The target is cytokinin riboside 5'-monophosphate phosphoribohydrolase from Bacteroidales.

Target sequence: MESIGLFCAASDRLEASYYDLAGAFGRLVGERGLTLVYGGADSGLMESAARGVKNAGGHVVGIVPSVLETRRRVSRYVDEVVPCHDLSDRKAIMVERSDVLVALPGGVGTLDEVFTVMAANSIGYHRKKVVLFALDGFWDGLVAVLQEMDRRGFVNVPLEQYLVVARSWDELQAVLA

Starting sequence of the 63-residue minibinder: SRIPHVTLREYRAAADELDRVERRLRRNSRLGGRLSPAEWRELRRAQRRINRELHERARRNAQ

Computed backbone of the complex, before any changes:
Amino acid sequence: MESIGLFCAASDRLEASYYDLAGAFGRLVGERGLTLVYGGADSGLMESAARGVKNAGGHVVGIVPSVLETRRRVSRYVDEVVPCHDLSDRKAIMVERSDVLVALPGGVGTLDEVFTVMAANSIGYHRKKVVLFALDGFWDGLVAVLQEMDRRGFVNVPLEQYLVVARSWDELQAVLA
Amino acid sequence: SRIPHVTLREYRAAADELDRVERRLRRNSRLGGRLSPAEWRELRRAQRRINRELHERARRNAQ
Repeated sequence: MESIGLFCAASDRLEASYYDLAGAFGRLVGERGLTLVYGGADSGLMESAARGVKNAGGHVVGIVPSVLETRRRVSRYVDEVVPCHDLSDRKAIMVERSDVLVALPGGVGTLDEVFTVMAANSIGYHRKKVVLFALDGFWDGLVAVLQEMDRRGFVNVPLEQYLVVARSWDELQAVLA
Repeated sequence: SRIPHVTLREYRAAADELDRVERRLRRNSRLGGRLSPAEWRELRRAQRRINRELHERARRNAQ
């Protein structure tokens, strides 16, 4: 394993514990000699994670839409920019460049990215998995919804084909091993 | 495999160029700094040109 994709919140208004989580995640990635692959933004949990990677001596790749959409700010922690044409292209490149993708807590944009990875895997476009990671049960509601869909026959492949849930640092580290 | 890429400095140079174009358009605007439809079209043409050049640079860097 060489590269980890990241999906997470862009908000700067979250409780400090979420930024601490993102920073520690980034440190883990950097300490493991892994490359972080993410959207390149300089805000929210994304910035905390990128800073954590760099503080641990790691490498950061930003997949950044054309200047039109992101010209305001790209994180100073990005070592390498991969330009993309639009948000759909960005998600495809993130999957291509990442061995696994990790979702930290986030909103609808994070869910869009999570479901994009899951849906494309389910129909054979790739074999990459998304890892839902949080320490406070943030993802438990989503997991419950997906399990209910599966129980009722709406999930066409085993959930484990594209989904991993990590609720502790030990569980996350085992997934990244 | 190799994916086209640029340095952060190269990306920021492209973004700075677009910012300069926008600032010039807003200074010259007859609408108190708001852009007319024609000025928006000019800004979008500059964006497309700058993005094409950035993507070409990215391909060159990947060689």

All structures and binding outcomes described here are in silico predictions, not measurements.

The first variant changes binder Ile3 to Asp, and predicted binding holds steady. Ile3, in the binder's N-terminal loop, lies against target Val82, Glu96 and Arg97. Asp keeps only Arg97, with which it forms a salt bridge. Elsewhere, binder Tyr11 reaches target Arg71, and binder Asp19 pairs with target Arg72. These gains may offset the lost packing. The starting design remains the parent, meaning the best design so far, which only an improved variant replaces.

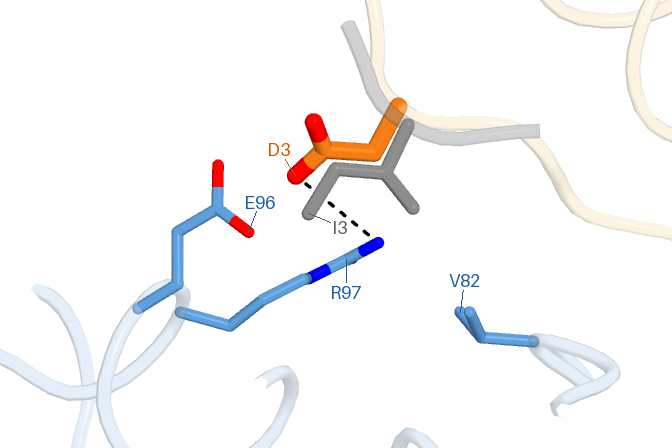
Binder Ile3 to Asp beside target Val82, Glu96 and Arg97, with the old side chain gray, the new one orange and target residues blue. These views use one predicted model apiece and draw its polar contacts as dashes; some don't hold up in repeat predictions, and the text doesn't count them.

For binder Pro4 to Val, the prediction in a word is worse. This loop proline only grazes target Val82 and Pro83. With Val, the backbone gains a hydrogen bond to target Arg97, but neighboring binder Ile3 loses target Val82. Proline restricts backbone rotation, so its value may lie in shaping the loop. Pro4 is retained.

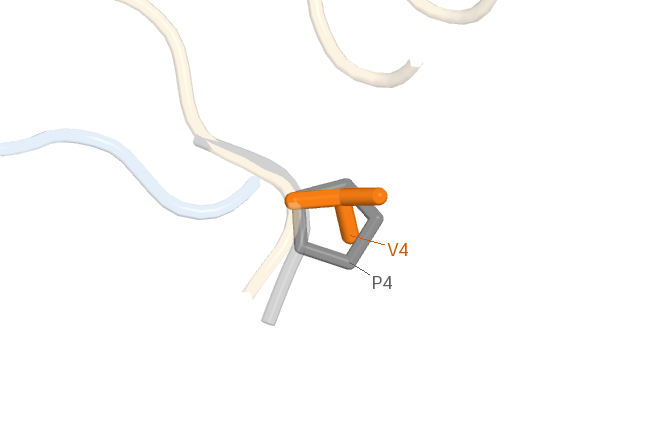
Binder Pro4 to Val, with no target residue near enough to be drawn.

The binder with Asn51 changed to His should bind about as avidly as the parent, according to the model. Both side chains rest against target Ser66 from helix 2. Binder Asp19 and Glu22 gain salt bridges to target Arg72, and binder Tyr11 meets target Arg71. In exchange, Tyr11 loses its hydrogen bond to the backbone of target Pro65, and binder Leu8 leaves target Val74. The changes appear to cancel, and the parent stands.

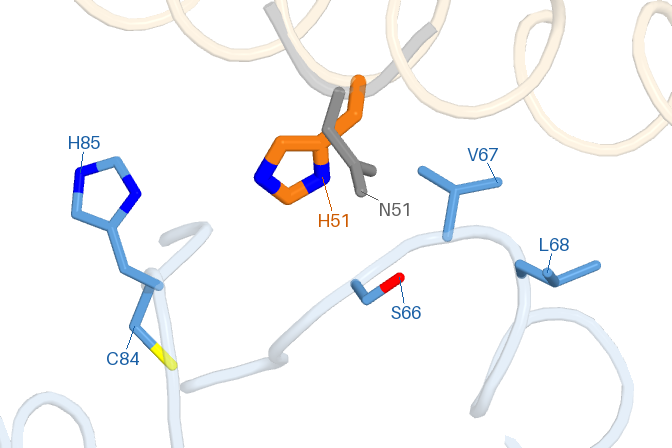
Binder Asn51 to His, with target Ser66, Val67, Leu68, Cys84 and His85.

Changing binder Glu22 to Asp leaves predicted binding essentially level. Glu22, on helix 1, forms a salt bridge with target Arg71, whereas Asp, one methylene shorter, makes no lasting target contact. The bridge seems dispensable, perhaps because binder Asp19 also pairs with that arginine. The substitution is not carried forward.

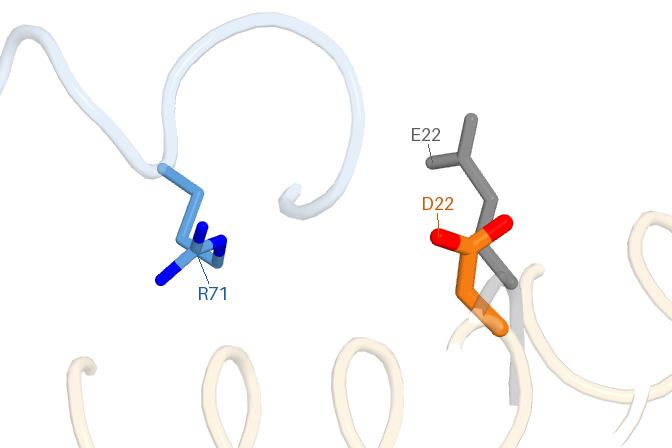
Binder Glu22 to Asp, with target Arg71.

The computed verdict on binder Thr7 to Phe is far worse. Thr7 sits in the loop just before helix 1 and has only marginal contact with target Val81. The variant cannot be placed on the target with confidence, so contacts do not explain the loss. Threonine often caps the start of a helix, a role Phe cannot fill, but that explanation is conjecture. Thr7 stays.

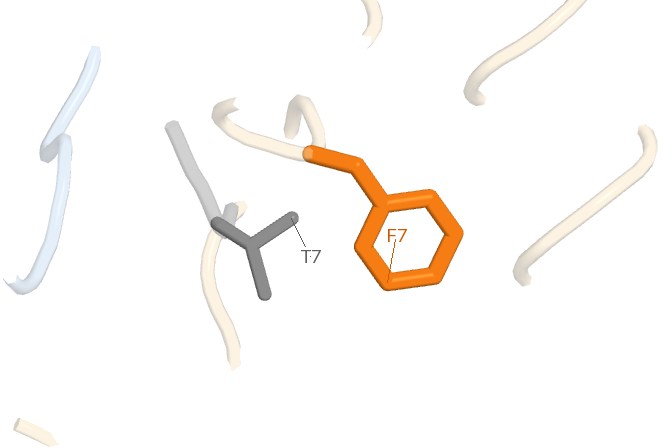
Binder Thr7 to Phe, with no target residue within drawing range.

With Tyr11 changed to Leu, the binder is expected to hold the target about as tightly as the parent does. From helix 1, Tyr11 covers target Val64, Val67, Val74 and Val81 and hydrogen bonds to the backbone of target Pro65. Leu retains only Val67. Binder Arg12 also loses its hydrogen bond to the backbone of target Val74, and binder Asn51 leaves target Ser66. The contacts do not account for this tolerance, though a smaller hydrophobic group may suffice here. The parent keeps Tyr.

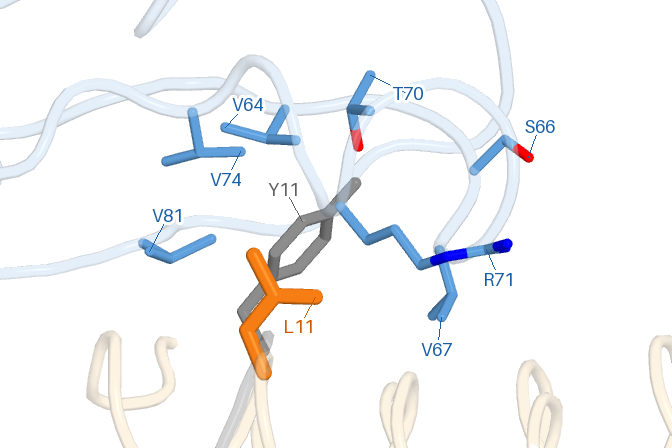
Binder Tyr11 to Leu, with target residues including Val64, Val67, Val74 and Val81.

The takeaway for binder Leu54 to Trp is that modelled binding stays about the same. Leu54, on helix 2, touches target Pro83, and the larger indole extends to target Val67 and Val81 as well. Binder Pro4 also settles against Pro83. However, binder Tyr11 and Arg12 lose their hydrogen bonds to the target backbone, and binder His55 loses target Cys84. The extra bulk seems to redistribute contacts without net benefit, and Leu54 is kept.

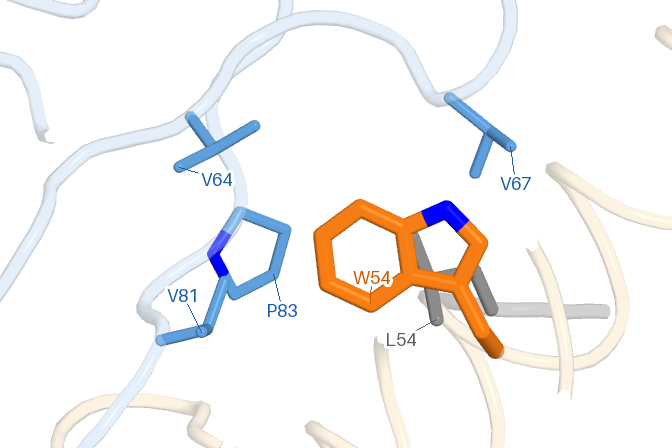
Binder Leu54 to Trp, with target Val64, Val67, Val81 and Pro83.

In a word, the predicted effect of binder Gln47 to Ile is neutral. Either residue at this helix 2 position lies against target Leu68, and the variant adds a salt bridge between binder Asp19 and target Arg72. A more hydrophobic partner for Leu68 apparently offers little, so the parent is unchanged.

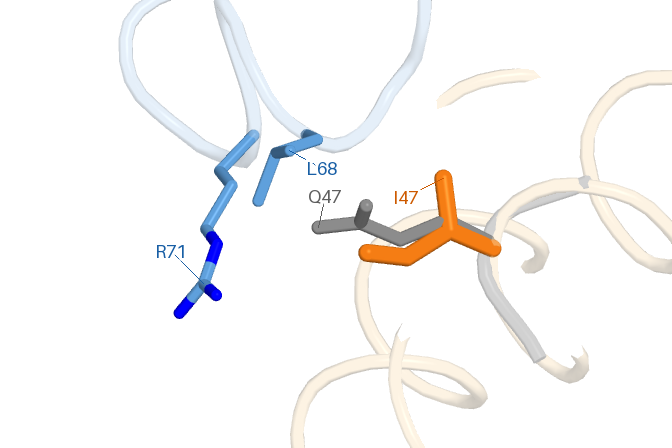
Binder Gln47 to Ile, with target Leu68 and Arg71.

The variant carrying binder Tyr11 to Gly is predicted to bind far less avidly than the parent. No reliable bound arrangement emerges. Gly removes the side chain that covers the target's valine cluster, and its flexibility may also weaken helix 1. Since Leu is tolerated, the position probably needs a substantial hydrophobic residue compatible with a helix, though not necessarily an aromatic one. Tyr11 remains.

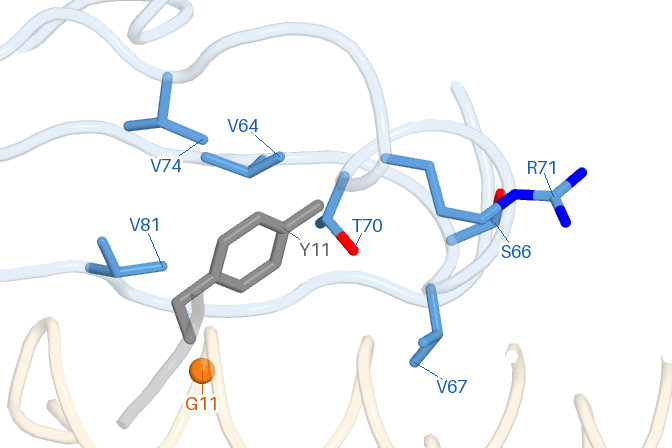
Binder Tyr11 to Gly, with target residues including Val64, Val67, Val74 and Val81.

When binder Val6 is changed to Asp, predicted binding deteriorates sharply. In the parent, this loop residue makes a main-chain hydrogen bond with the backbone of Val81, on a target strand, and also rests against that residue. The variant's position on the target is uncertain. A likely cause is the cost of stripping water from a carboxylate beside a nonpolar side chain, together with Asp's poorer fit to extended backbone pairing. Val6 is retained.

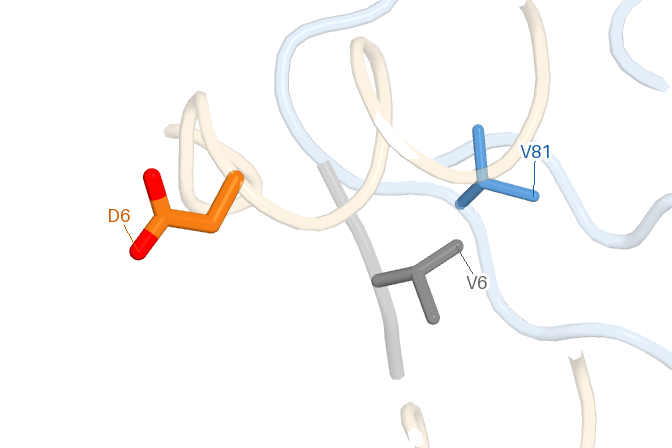
Binder Val6 to Asp, overlaid on the parent's pose, with target Val81.

For binder Ile3 to Lys, the one-word prediction is better. Lys keeps contact with target Arg97 but gives up target Val82 and Glu96, while the backbone of binder Pro4 gains a hydrogen bond to Arg97. Charge pairing does not explain this, because Lys and Arg are both positive and no bridge to Glu96 appears. The loop may instead sit more favorably, although a backbone bond to Arg97 is not enough in the Pro4 to Val variant. The Lys3 design becomes the parent.

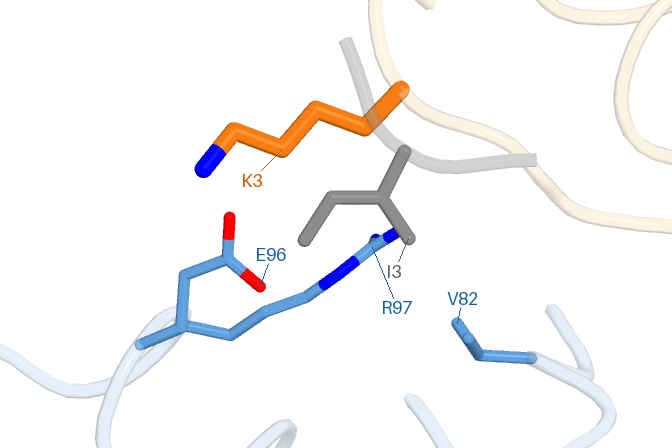
Binder Ile3 to Lys, with target Val82, Glu96 and Arg97.

A binder with Ala15 changed to Leu is expected to bind less avidly than this new parent. Ala15, on helix 1, fits against target Arg71, whereas Leu loses that contact and only brushes target Arg72. The helix may approach the target loop too closely here to accommodate a larger side chain. Ala15 is kept.

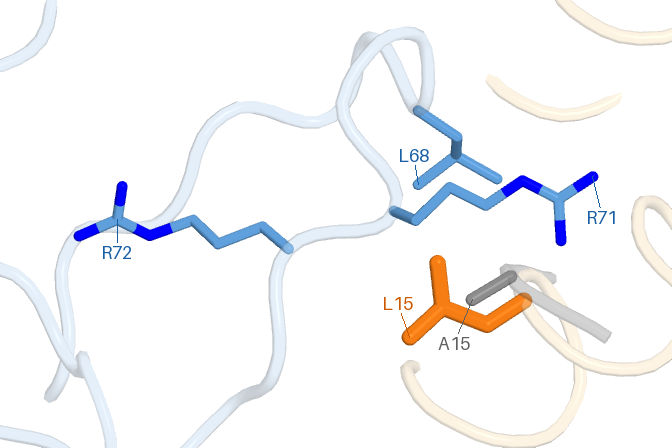
Binder Ala15 to Leu, with target Leu68, Arg71 and Arg72.

The upshot of binder Lys3 to Val is that computed binding weakens. Val keeps target Arg97 and restores contact with target Val82, and binder Asn51 gains a hydrogen bond to the backbone of target Val67. However, binder Pro4 loses its bond to Arg97, and binder Leu54 leaves target Pro83. As with Ile, hydrophobic contact at position 3 seems to count for less than the loop arrangement that accompanies Lys. Lys3 stays.

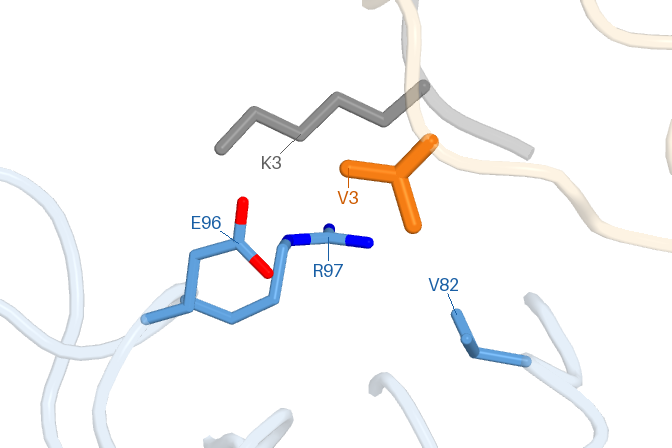
Binder Lys3 to Val, with target Val82, Glu96 and Arg97.

Put briefly, binder Gln47 to Asp is predicted to be far better. In the current parent, Gln47 only skims target Val67 and Leu68. Asp lies against Leu68 and hydrogen bonds to its backbone. Binder Asn51 also gains a hydrogen bond to the backbone of target Val67, and binder Tyr11 gains bonds to target Thr70 and the backbone of target Arg71. A short carboxylate is well suited to accepting a bond from an exposed loop amide, which Ile cannot do, and may thereby seat the whole loop against the binder. Asp47 joins Lys3 in the parent.

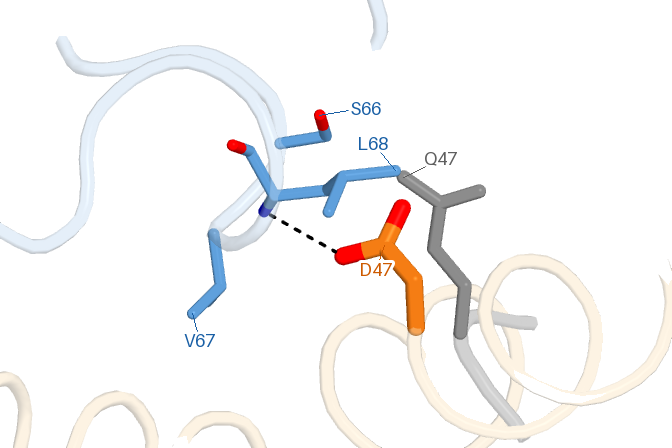
Binder Gln47 to Asp, with target Ser66, Val67 and Leu68.

The binder with His55 changed to Tyr should, by prediction, bind about as well as the parent. Both rings, on helix 2, lie along target Pro83, Cys84 and His85. Tyr adds hydrogen bonds to His85 and to the Cys84 backbone, but these may merely replace bonds to water. The substitution is not adopted.

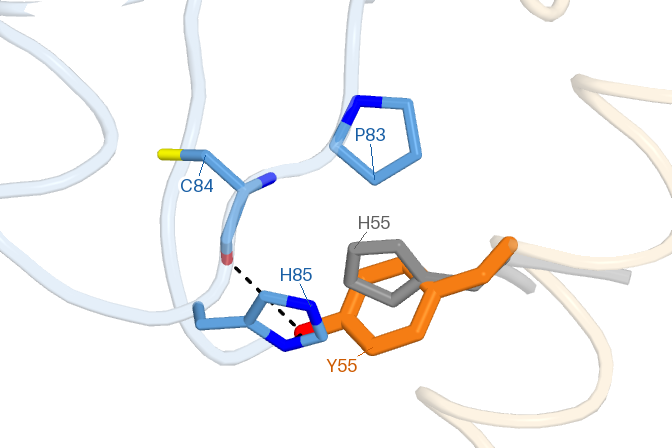
Binder His55 to Tyr, with target Pro83, Cys84 and His85.

With binder Asn51 changed to Met, predicted binding deteriorates. In this parent, Asn51 touches target Ser66 and Val67 and hydrogen bonds to the Val67 backbone. Met spreads further, onto target Pro65 and Pro83, but loses that bond, while binder Asp47 picks up one to the same residue's backbone. Since His is tolerated in the starting design, a polar side chain may suit this position better than a broader nonpolar contact does. Asn51 is retained.

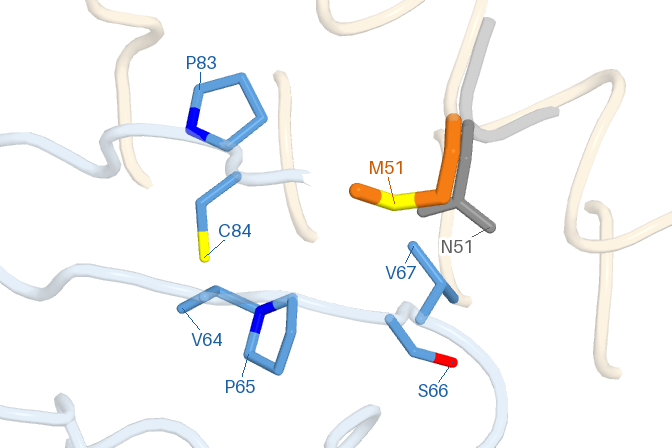
Binder Asn51 to Met, with target residues including Pro65, Ser66, Val67 and Pro83.

The best design overall carries Ile3 to Lys and Gln47 to Asp. It is predicted to bind far better than the starting design, and its interface is modelled with confidence.

Final sequence: SRKPHVTLREYRAAADELDRVERRLRRNSRLGGRLSPAEWRELRRADRRINRELHERARRNAQ

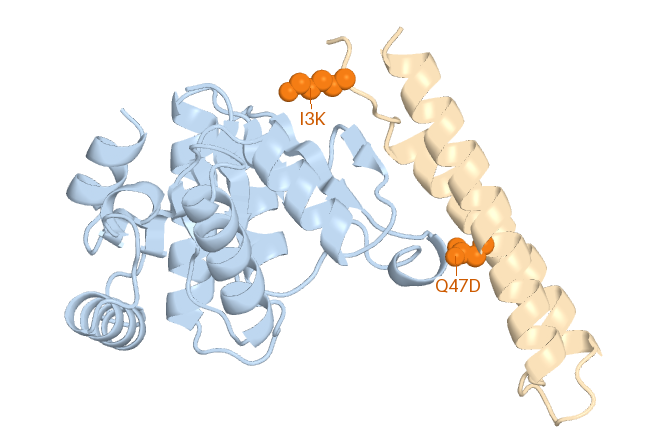
The final complex, with the target pale blue, the binder pale orange and the substituted binder side chains, Lys3 and Asp47, as orange spheres.

The predictions favor a binder that combines hydrogen bonds to the target backbone with hydrophobic cover for the target's valine cluster. On helix 2, this means short polar residues, Asp47 and Asn51, facing the backbone of target Val67 and Leu68. On helix 1, position 11 calls for a sizeable hydrophobic side chain, with Tyr also supplying hydrogen bonds, and position 15 does better with Ala than Leu. Binder Asp19 and Glu22 complement the target's Arg71 and Arg72, although the Glu22 bridge appears optional. Binder Leu54, His55 and Ala58 cover target Pro83, and larger residues at 54 or 55 bring no predicted gain.

In the binder's N-terminal loop, the predictions favor Lys3 and Pro4 beside target Arg97, Val6 paired with target Val81, and Thr at position 7. They argue most strongly against Asp at binder position 6, Phe at 7 and Gly at 11, and also against trading the hydrogen bond at 51 for more nonpolar contact.